Mutations in a minibinder against LADA_0G13168g1_1

The target was LADA_0G13168g1_1, from Saccharomycetaceae.

Target sequence: MSKKRGQKSYSDVLNFLNPKIPAEIEDDILSAFANYSLESDMTSANLPAFYSDLQLPEDVTKMIKAQDVCIEGTDIISFDKLLKTVFHLLVFMNNGENIDAQWSMLVHACGRDSQFPQVALRNHVLSIKDLQKITNSINMDSGKLVEMMSYSTNGTRVYITWLDFAFLLGKLGHLMF

Starting binder sequence: MSLKEKLKILENALEKLEKEFVEELIEYYKKLEKNPSPELKKEFIEFINEYADEIDEILNAITKVKLEIEKEEKK

Structure prediction before any mutation:
Amino acid sequence: MSKKRGQKSYSDVLNFLNPKIPAEIEDDILSAFANYSLESDMTSANLPAFYSDLQLPEDVTKMIKAQDVCIEGTDIISFDKLLKTVFHLLVFMNNGENIDAQWSMLVHACGRDSQFPQVALRNHVLSIKDLQKITNSINMDSGKLVEMMSYSTNGTRVYITWLDFAFLLGKLGHLMF
Amino acid sequence: MSLKEKLKILENALEKLEKEFVEELIEYYKKLEKNPSPELKKEFIEFINEYADEIDEILNAITKVKLEIEKEEKK
């Protein structure tokens, strides 16, 4: 029997939040990291080349804030943060059709695709005002909406990107890996 | 002014607005936790709505500038 779309699993949530990254994947990531850390520490300036070496799509990697993978207050890359981030990207790519389908419905329900038809699906962003168009119909007040957006963005943005939405789905146990 | 300079100005304005919103949001949560009232809740919602409009305007402007940059880079 196939698993229903959107069905939650506490195991999937726990594994998403604290992933046990397969050794083969960790070794591949470590090897790519080593290319930028042999003579000096890897810095945020190295990230575009690093993501390209791992064949991660630029349309997603451009959404990653460099500070999310750096040692706090520096431009020096934390391998532990980078490893977790890259693993999450791999999970999102493996769920890409599902994430895109749900994101498309959300973008369309907000009217963002009609407002900016030239913007590619993954490049749309959704503001508080965009999301209020949906949440008013489900009795979610603006205070609760802002709380959910803070949860999705780790308190760093007042709008939702495709990547923020993918993380939210993972935090809610909606992604398979 | 170049399109990339215009984009940078808009992104800086958004960042400043985000910092202001988050700072006031934290203060509202503290007040609501201590003394939730219908009047304070109404004030909180109005605060959110005022920032939501301004944020949306800046985001729309950023989106338009990014589209113009993409068009120029394809030439």

All structures and effects described here were computed from models of the interface, not measured.

The first design, p.Glu43Ala/p.Glu50Asp, left predicted binding essentially unchanged. Both positions lay in the binder's second helix and made no lasting contact with the target before or after mutation. The starting binder remained the parent sequence.

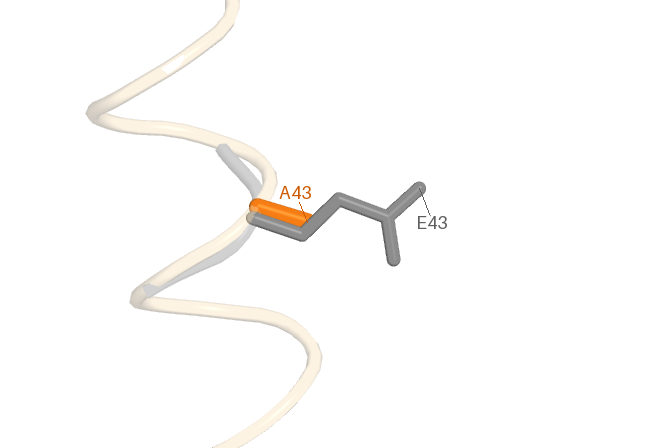
The p.Glu43Ala site, with no target residue near enough to draw; close-ups show old side chains in gray, new ones in orange and target residues in blue. The close-ups each come from a single predicted structure, whose polar contacts are dashed; the text goes by what most predictions agree on, which may be fewer bonds.

With p.Val22Trp/p.Ile48Val/p.Asn49Asp, predicted affinity rose. In the first helix, Val22 had only grazed target Gly155, whereas the broad tryptophan ring lay against Ser150, Gly155, Arg157 and Val158, and the residue hydrogen-bonded to the Arg157 backbone. Binder Val48 kept its predecessor's contacts with target Ser142 and Val146, and Asp49 kept the hydrogen bond to target Gln132. Tryptophan was the likeliest contributor, though it was not tested alone. This design became the parent sequence.

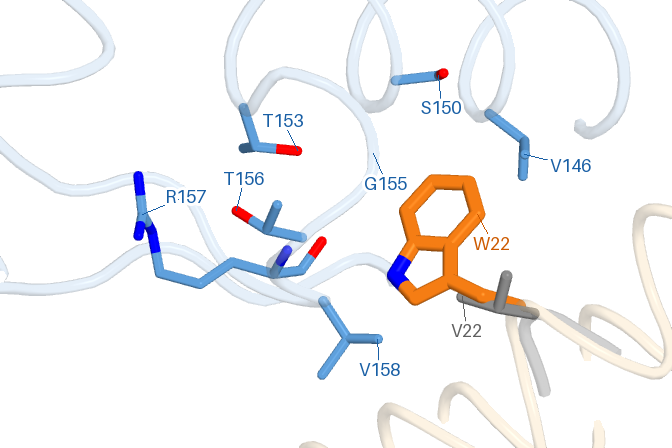
The p.Val22Trp site, with target Ser150, Gly155, Arg157 and Val158 among its neighbors.

The design p.Leu14Ile/p.Glu18Met/p.Ala52Val was a far poorer predicted binder and was discarded. The original residues had rested against target Tyr159, Val158 and Ile128, respectively. The mutant could not be placed reliably on the target, so no particular contact could be blamed.

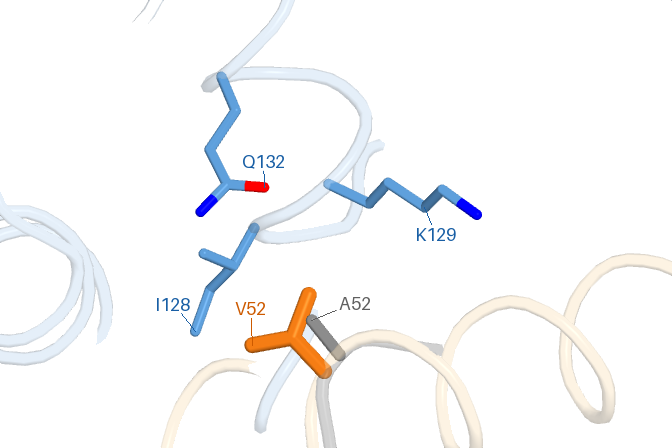
The p.Ala52Val site beside target Ile128, Lys129 and Gln132.

Predicted affinity fell sharply with p.Glu18Asp/p.Asp49Tyr/p.Ile55Tyr, which was not kept. The shorter Asp18 lost its hold on target Val158. Tyr49 exchanged the hydrogen bond to target Gln132 for one to Ser142, and Tyr55 reached target Tyr159 as well as Val158. Elsewhere, binder Trp22 lost its backbone hydrogen bond, while Phe21 and Phe44 parted from target Val146 and Gly143, respectively. The bulky tyrosines may have shifted the helices at the expense of established contacts.

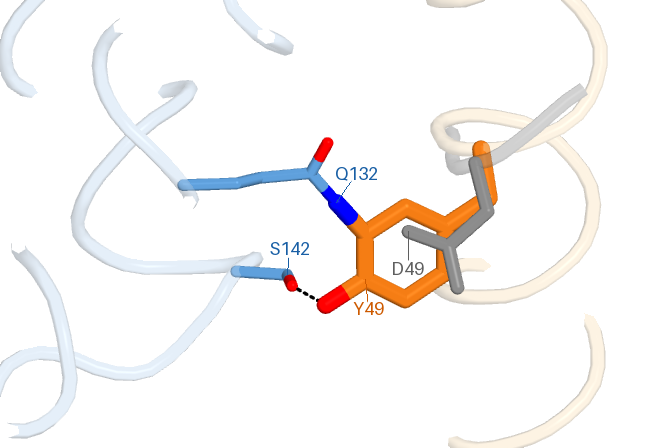
The p.Asp49Tyr site with target Gln132 and Ser142.

For p.Leu14His/p.Phe44Leu/p.Ile45Val, predicted binding was reduced, and the parent sequence stood. His14 still met target Tyr159 and Val45 reached target Asp141, but Leu44 only brushed Gly143, which phenylalanine had covered. Glycine leaves the surface of a helix open to a flat ring, and losing that fit may have outweighed new hydrogen bonds from binder Glu18 and Tyr29 to the target backbone.

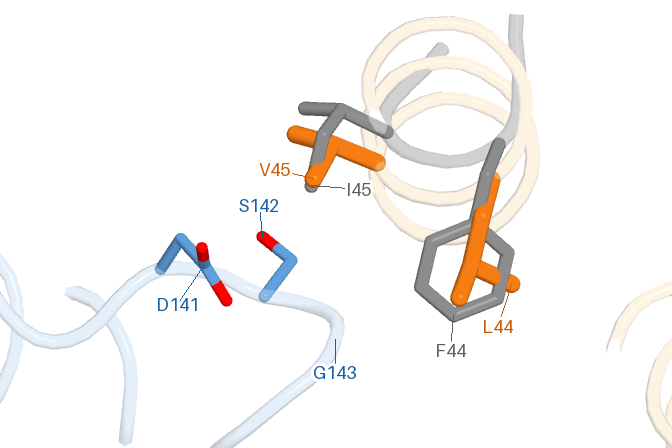
The p.Ile45Val and p.Phe44Leu sites opposite target Asp141, Ser142 and Gly143.

The combination p.Glu18Arg/p.Phe21Ile/p.Val48Phe gave a poorer predicted binder and was set aside. Binder Phe21 had spanned the hydrophobic target residues Ile128, Val146 and Val158, and isoleucine held none of them. Phe48 extended to target Ile128 and Gln132, and Arg18 hydrogen-bonded to the backbone of target Thr156, but these gains apparently did not replace the missing ring.

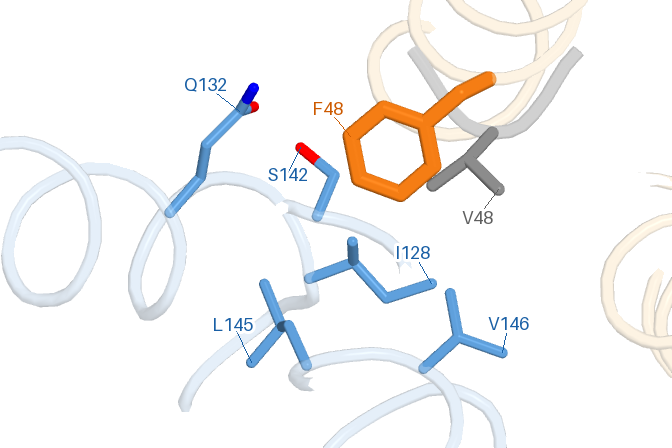
The p.Val48Phe site among target Ile128, Gln132, Ser142, Leu145 and Val146.

After p.Asp53Glu/p.Lys64Glu, predicted affinity stayed about level. The longer acid at position 53 preserved the salt bridge to target Lys129. Glu64 lay against target Phe116 as lysine had, suggesting that this contact depended little on charge. Neither mutation was carried forward.

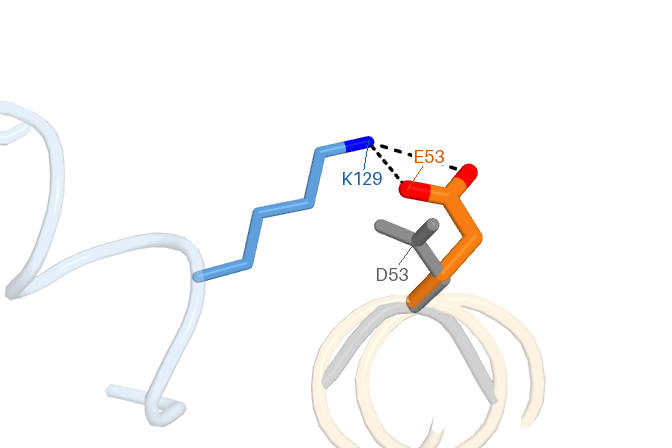
The p.Asp53Glu site with target Lys129.

Predicted binding was greatly reduced by p.Ala52Leu/p.Asp56Ile, and the pair was dropped. Binder Ala52 had sat against target Ile128, while Asp56 had formed a salt bridge with Arg112 and a hydrogen bond with Ser127. Isoleucine can make neither interaction with its side chain, a plausible cause, but the modelled complex was too uncertain to reveal new contacts.

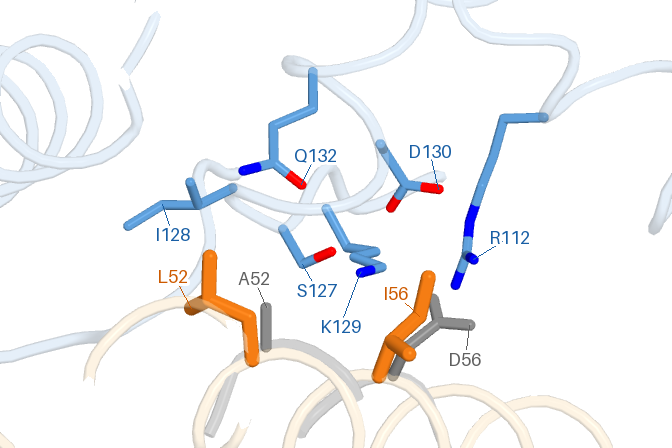
The p.Asp56Ile and p.Ala52Leu sites near target Arg112, Ser127, Ile128 and Lys129.

The design p.Leu59Glu/p.Asn60Leu/p.Thr63Met proved a much poorer predicted binder and was not retained. Leu59 had nestled against target Val125, Ser127 and Tyr159, Asn60 had hydrogen-bonded to Arg112, and both Asn60 and Thr63 had touched Phe116. No dependable binding arrangement emerged. Putting a charge in a largely nonpolar site while removing a hydrogen bond could account for the loss.

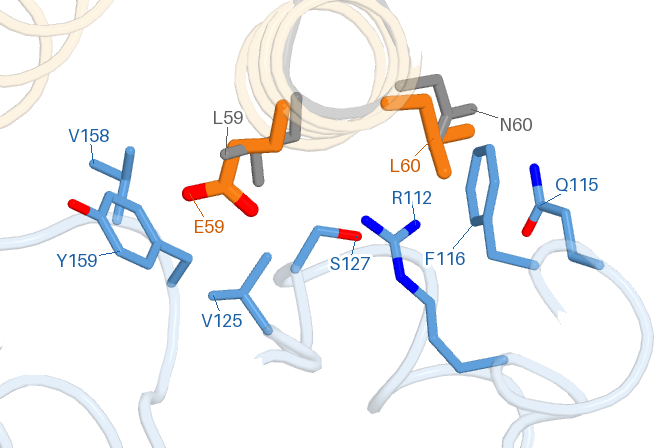
The p.Leu59Glu and p.Asn60Leu mutations, overlaid on the parent's pose near target Arg112, Phe116, Val125 and Tyr159.

With p.Tyr29Glu/p.Thr63Ile, predicted binding was improved. Binder Tyr29 had only skimmed target Gly143, Val146 and Glu147, and glutamate made no persistent contact. Ile63 met target Phe116, as threonine had. Replacing a hydroxyl with a nonpolar group probably suited that aromatic neighbor, although the two effects were not separated. Both mutations entered the parent sequence.

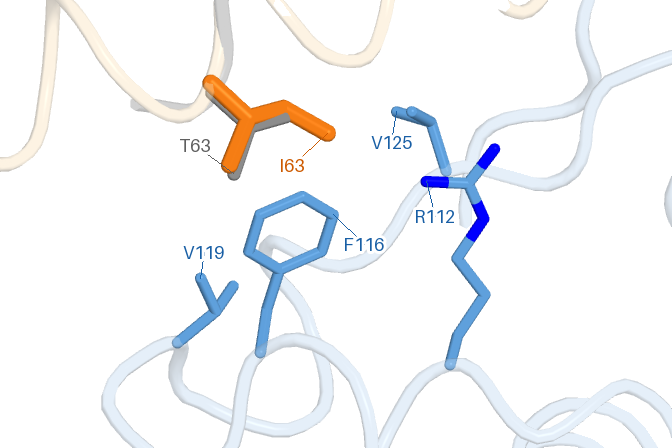
The p.Thr63Ile site with target Arg112, Phe116, Val119 and Val125.

The pair p.Val48Pro/p.Asp56Glu made little difference to predicted affinity and was not adopted. Glu56 reproduced the bonds to target Arg112 and Ser127, along with the proximity to the like-charged Asp130. Pro48 loosened the contact with target Val146, and binder Phe21, Phe44 and Ala52 also gave up some packing. The contacts did not explain why this cost so little, particularly as proline tends to disturb helices.

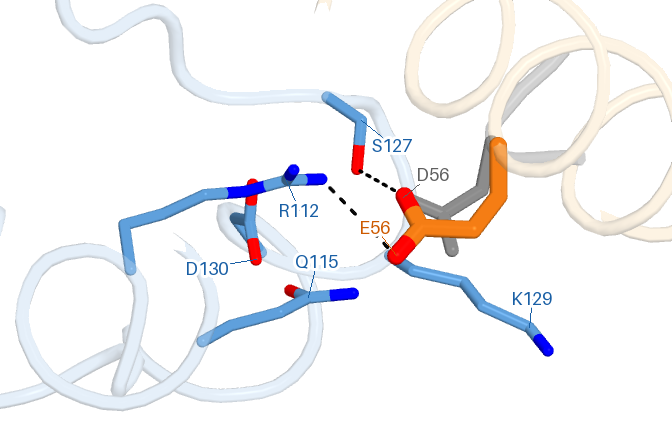
The p.Asp56Glu site near target Arg112, Ser127, Lys129 and Asp130.

The design p.Leu25Ser/p.Ile26Ala/p.Ile45Lys was a better predicted binder and became the parent sequence. Ser25 retained only a faint contact with target Val146, against which leucine had rested. Ala26, like Ile26, stayed clear of the target, and Lys45 just reached target Ser142. Meanwhile, binder Phe44 gained Ser142 and Val146 as Phe21 let go of Val146. Trimming the first helix may have let Phe44 settle closer, but the contacts offered no firm explanation.

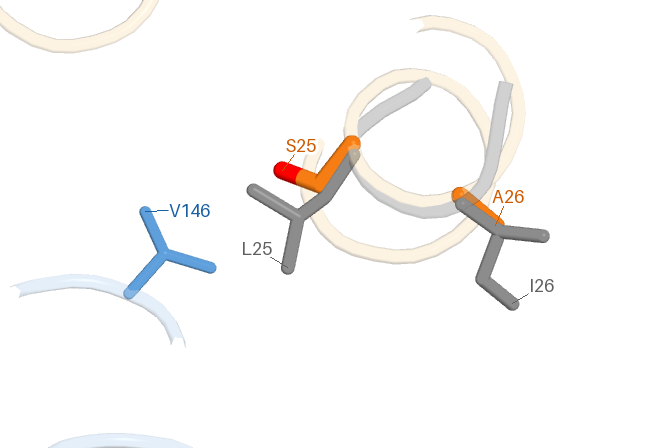
The p.Leu25Ser and p.Ile26Ala sites with target Val146.

Predicted affinity fell with p.Lys6Tyr/p.Trp22Val/p.Val48Ile, so the parent sequence was kept. Position 6 remained away from the interface. Restoring Val22 removed the Arg157 backbone hydrogen bond and broad contact with the target from Val146 to Val158, leaving a glancing touch on Gly155. Binder Ile48 and Phe21 regained target Val146, while Phe44 lost it and Ser142. The result supported a role for tryptophan, though position 48 had again changed alongside it.

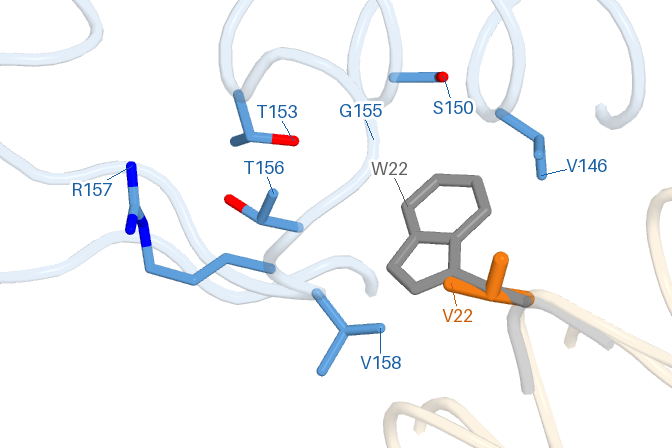
The p.Trp22Val site near target Val146, Ser150, Gly155, Arg157 and Val158.

For p.Leu14Ile/p.Ala52Met/p.Asp56Glu, predicted binding was effectively unchanged, and nothing was carried forward. Ile14 added target Val158 to its Tyr159 contact, Met52 added target Gln132 to Ile128 and Lys129, and Glu56 again conserved the polar bonds. Losses elsewhere, including binder Asp49's hydrogen bond, may have offset the gains. Position 52 could evidently accept a larger, flexible residue, so size alone was unlikely to explain the earlier results with valine and leucine.

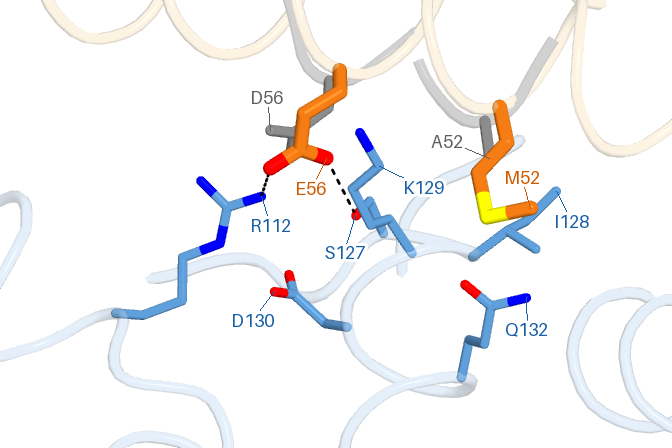
The p.Asp56Glu and p.Ala52Met sites near target Arg112, Ser127, Ile128, Lys129 and Gln132.

The design p.Ile9Leu/p.Glu43Ala/p.Lys64Glu matched the parent sequence closely in predicted affinity and did not replace it. Binder positions 9 and 43 stayed outside the interface, and position 64 again kept its contact with target Phe116 despite the charge reversal.

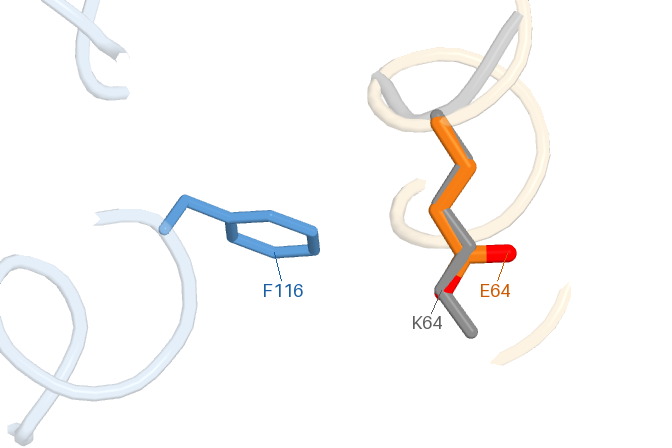
The p.Lys64Glu site with target Phe116.

With p.Phe21Lys/p.Ile55Thr/p.Lys64Met, predicted binding was reduced, and the mutations were discarded. Lys21 abandoned the phenylalanine's contacts with target Ile128 and Val158, which binder Tyr51 took up. Thr55 still met target Val158 and Met64 still met Phe116, but binder Trp22 lost Val158. Less nonpolar cover from positions 21 and 55 was a likely cause, consistent with the earlier isoleucine at 21.

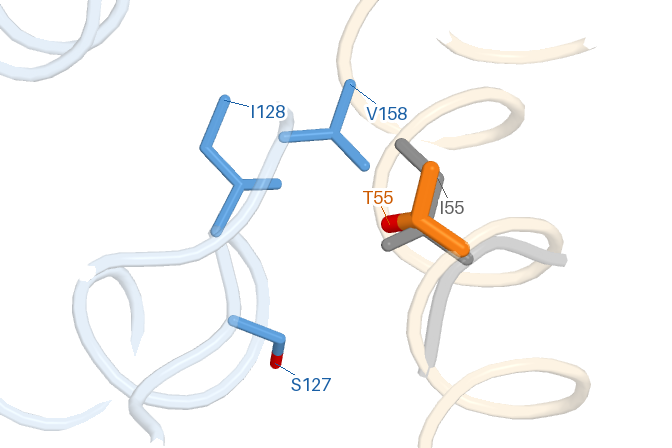
The p.Ile55Thr site with target Ser127, Ile128 and Val158.

The mutations p.Asp56Arg/p.Leu59Glu lowered predicted affinity steeply and were not kept. Arg56 formed a salt bridge with target Asp130, but lost the bonds to Arg112 and Ser127 and brought positive charge near Arg112 and Lys133. Glu59 kept target Val125 while losing Ser127 and Tyr159. Charge repulsion and lost hydrophobic contact could both have contributed.

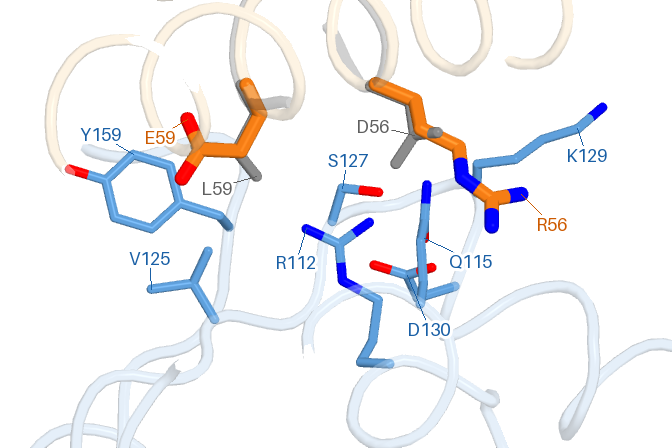
The p.Asp56Arg and p.Leu59Glu sites near target Arg112, Val125, Ser127, Asp130 and Tyr159.

The best design overall was p.Val22Trp/p.Leu25Ser/p.Ile26Ala/p.Tyr29Glu/p.Ile45Lys/p.Ile48Val/p.Asn49Asp/p.Thr63Ile, a far better predicted binder than the starting sequence, with a confidently modelled interface.

Final binder sequence: MSLKEKLKILENALEKLEKEFWEESAEYEKKLEKNPSPELKKEFKEFVDEYADEIDEILNAIIKVKLEIEKEEKK

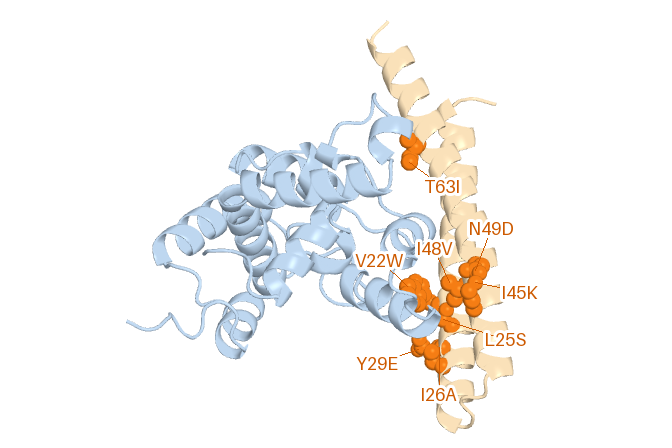
The final complex, with the target in pale blue, the binder in pale orange and side chains that differ from the start as orange spheres.

Although mutations were always tested in groups, the predictions favored a consistent pattern, led by aromatic residues. Binder Trp22 covered the target from Val146 to Val158 and hydrogen-bonded to the Arg157 backbone, Phe21 lay against Ile128 and Val158, and Phe44 covered Ser142, Gly143 and Val146. Aliphatic residues suited the rest of the nonpolar surface, with Ile55 at target Val158, Leu59 at Val125 and Tyr159, and Ile63 at Phe116. Either aspartate or glutamate served at binder position 56, facing target Arg112 and Ser127, and at 53, facing Lys129, while Asp49 and Asn60 supplied hydrogen bonds to Gln132 and Arg112. Positions 43 and 64 tolerated changes of charge. The predictions argued against giving up the rings at 21, 22 or 44, removing or reversing the negative charge at 56, or placing an acid at 59, and new contacts were no guarantee of improvement when established ones were lost.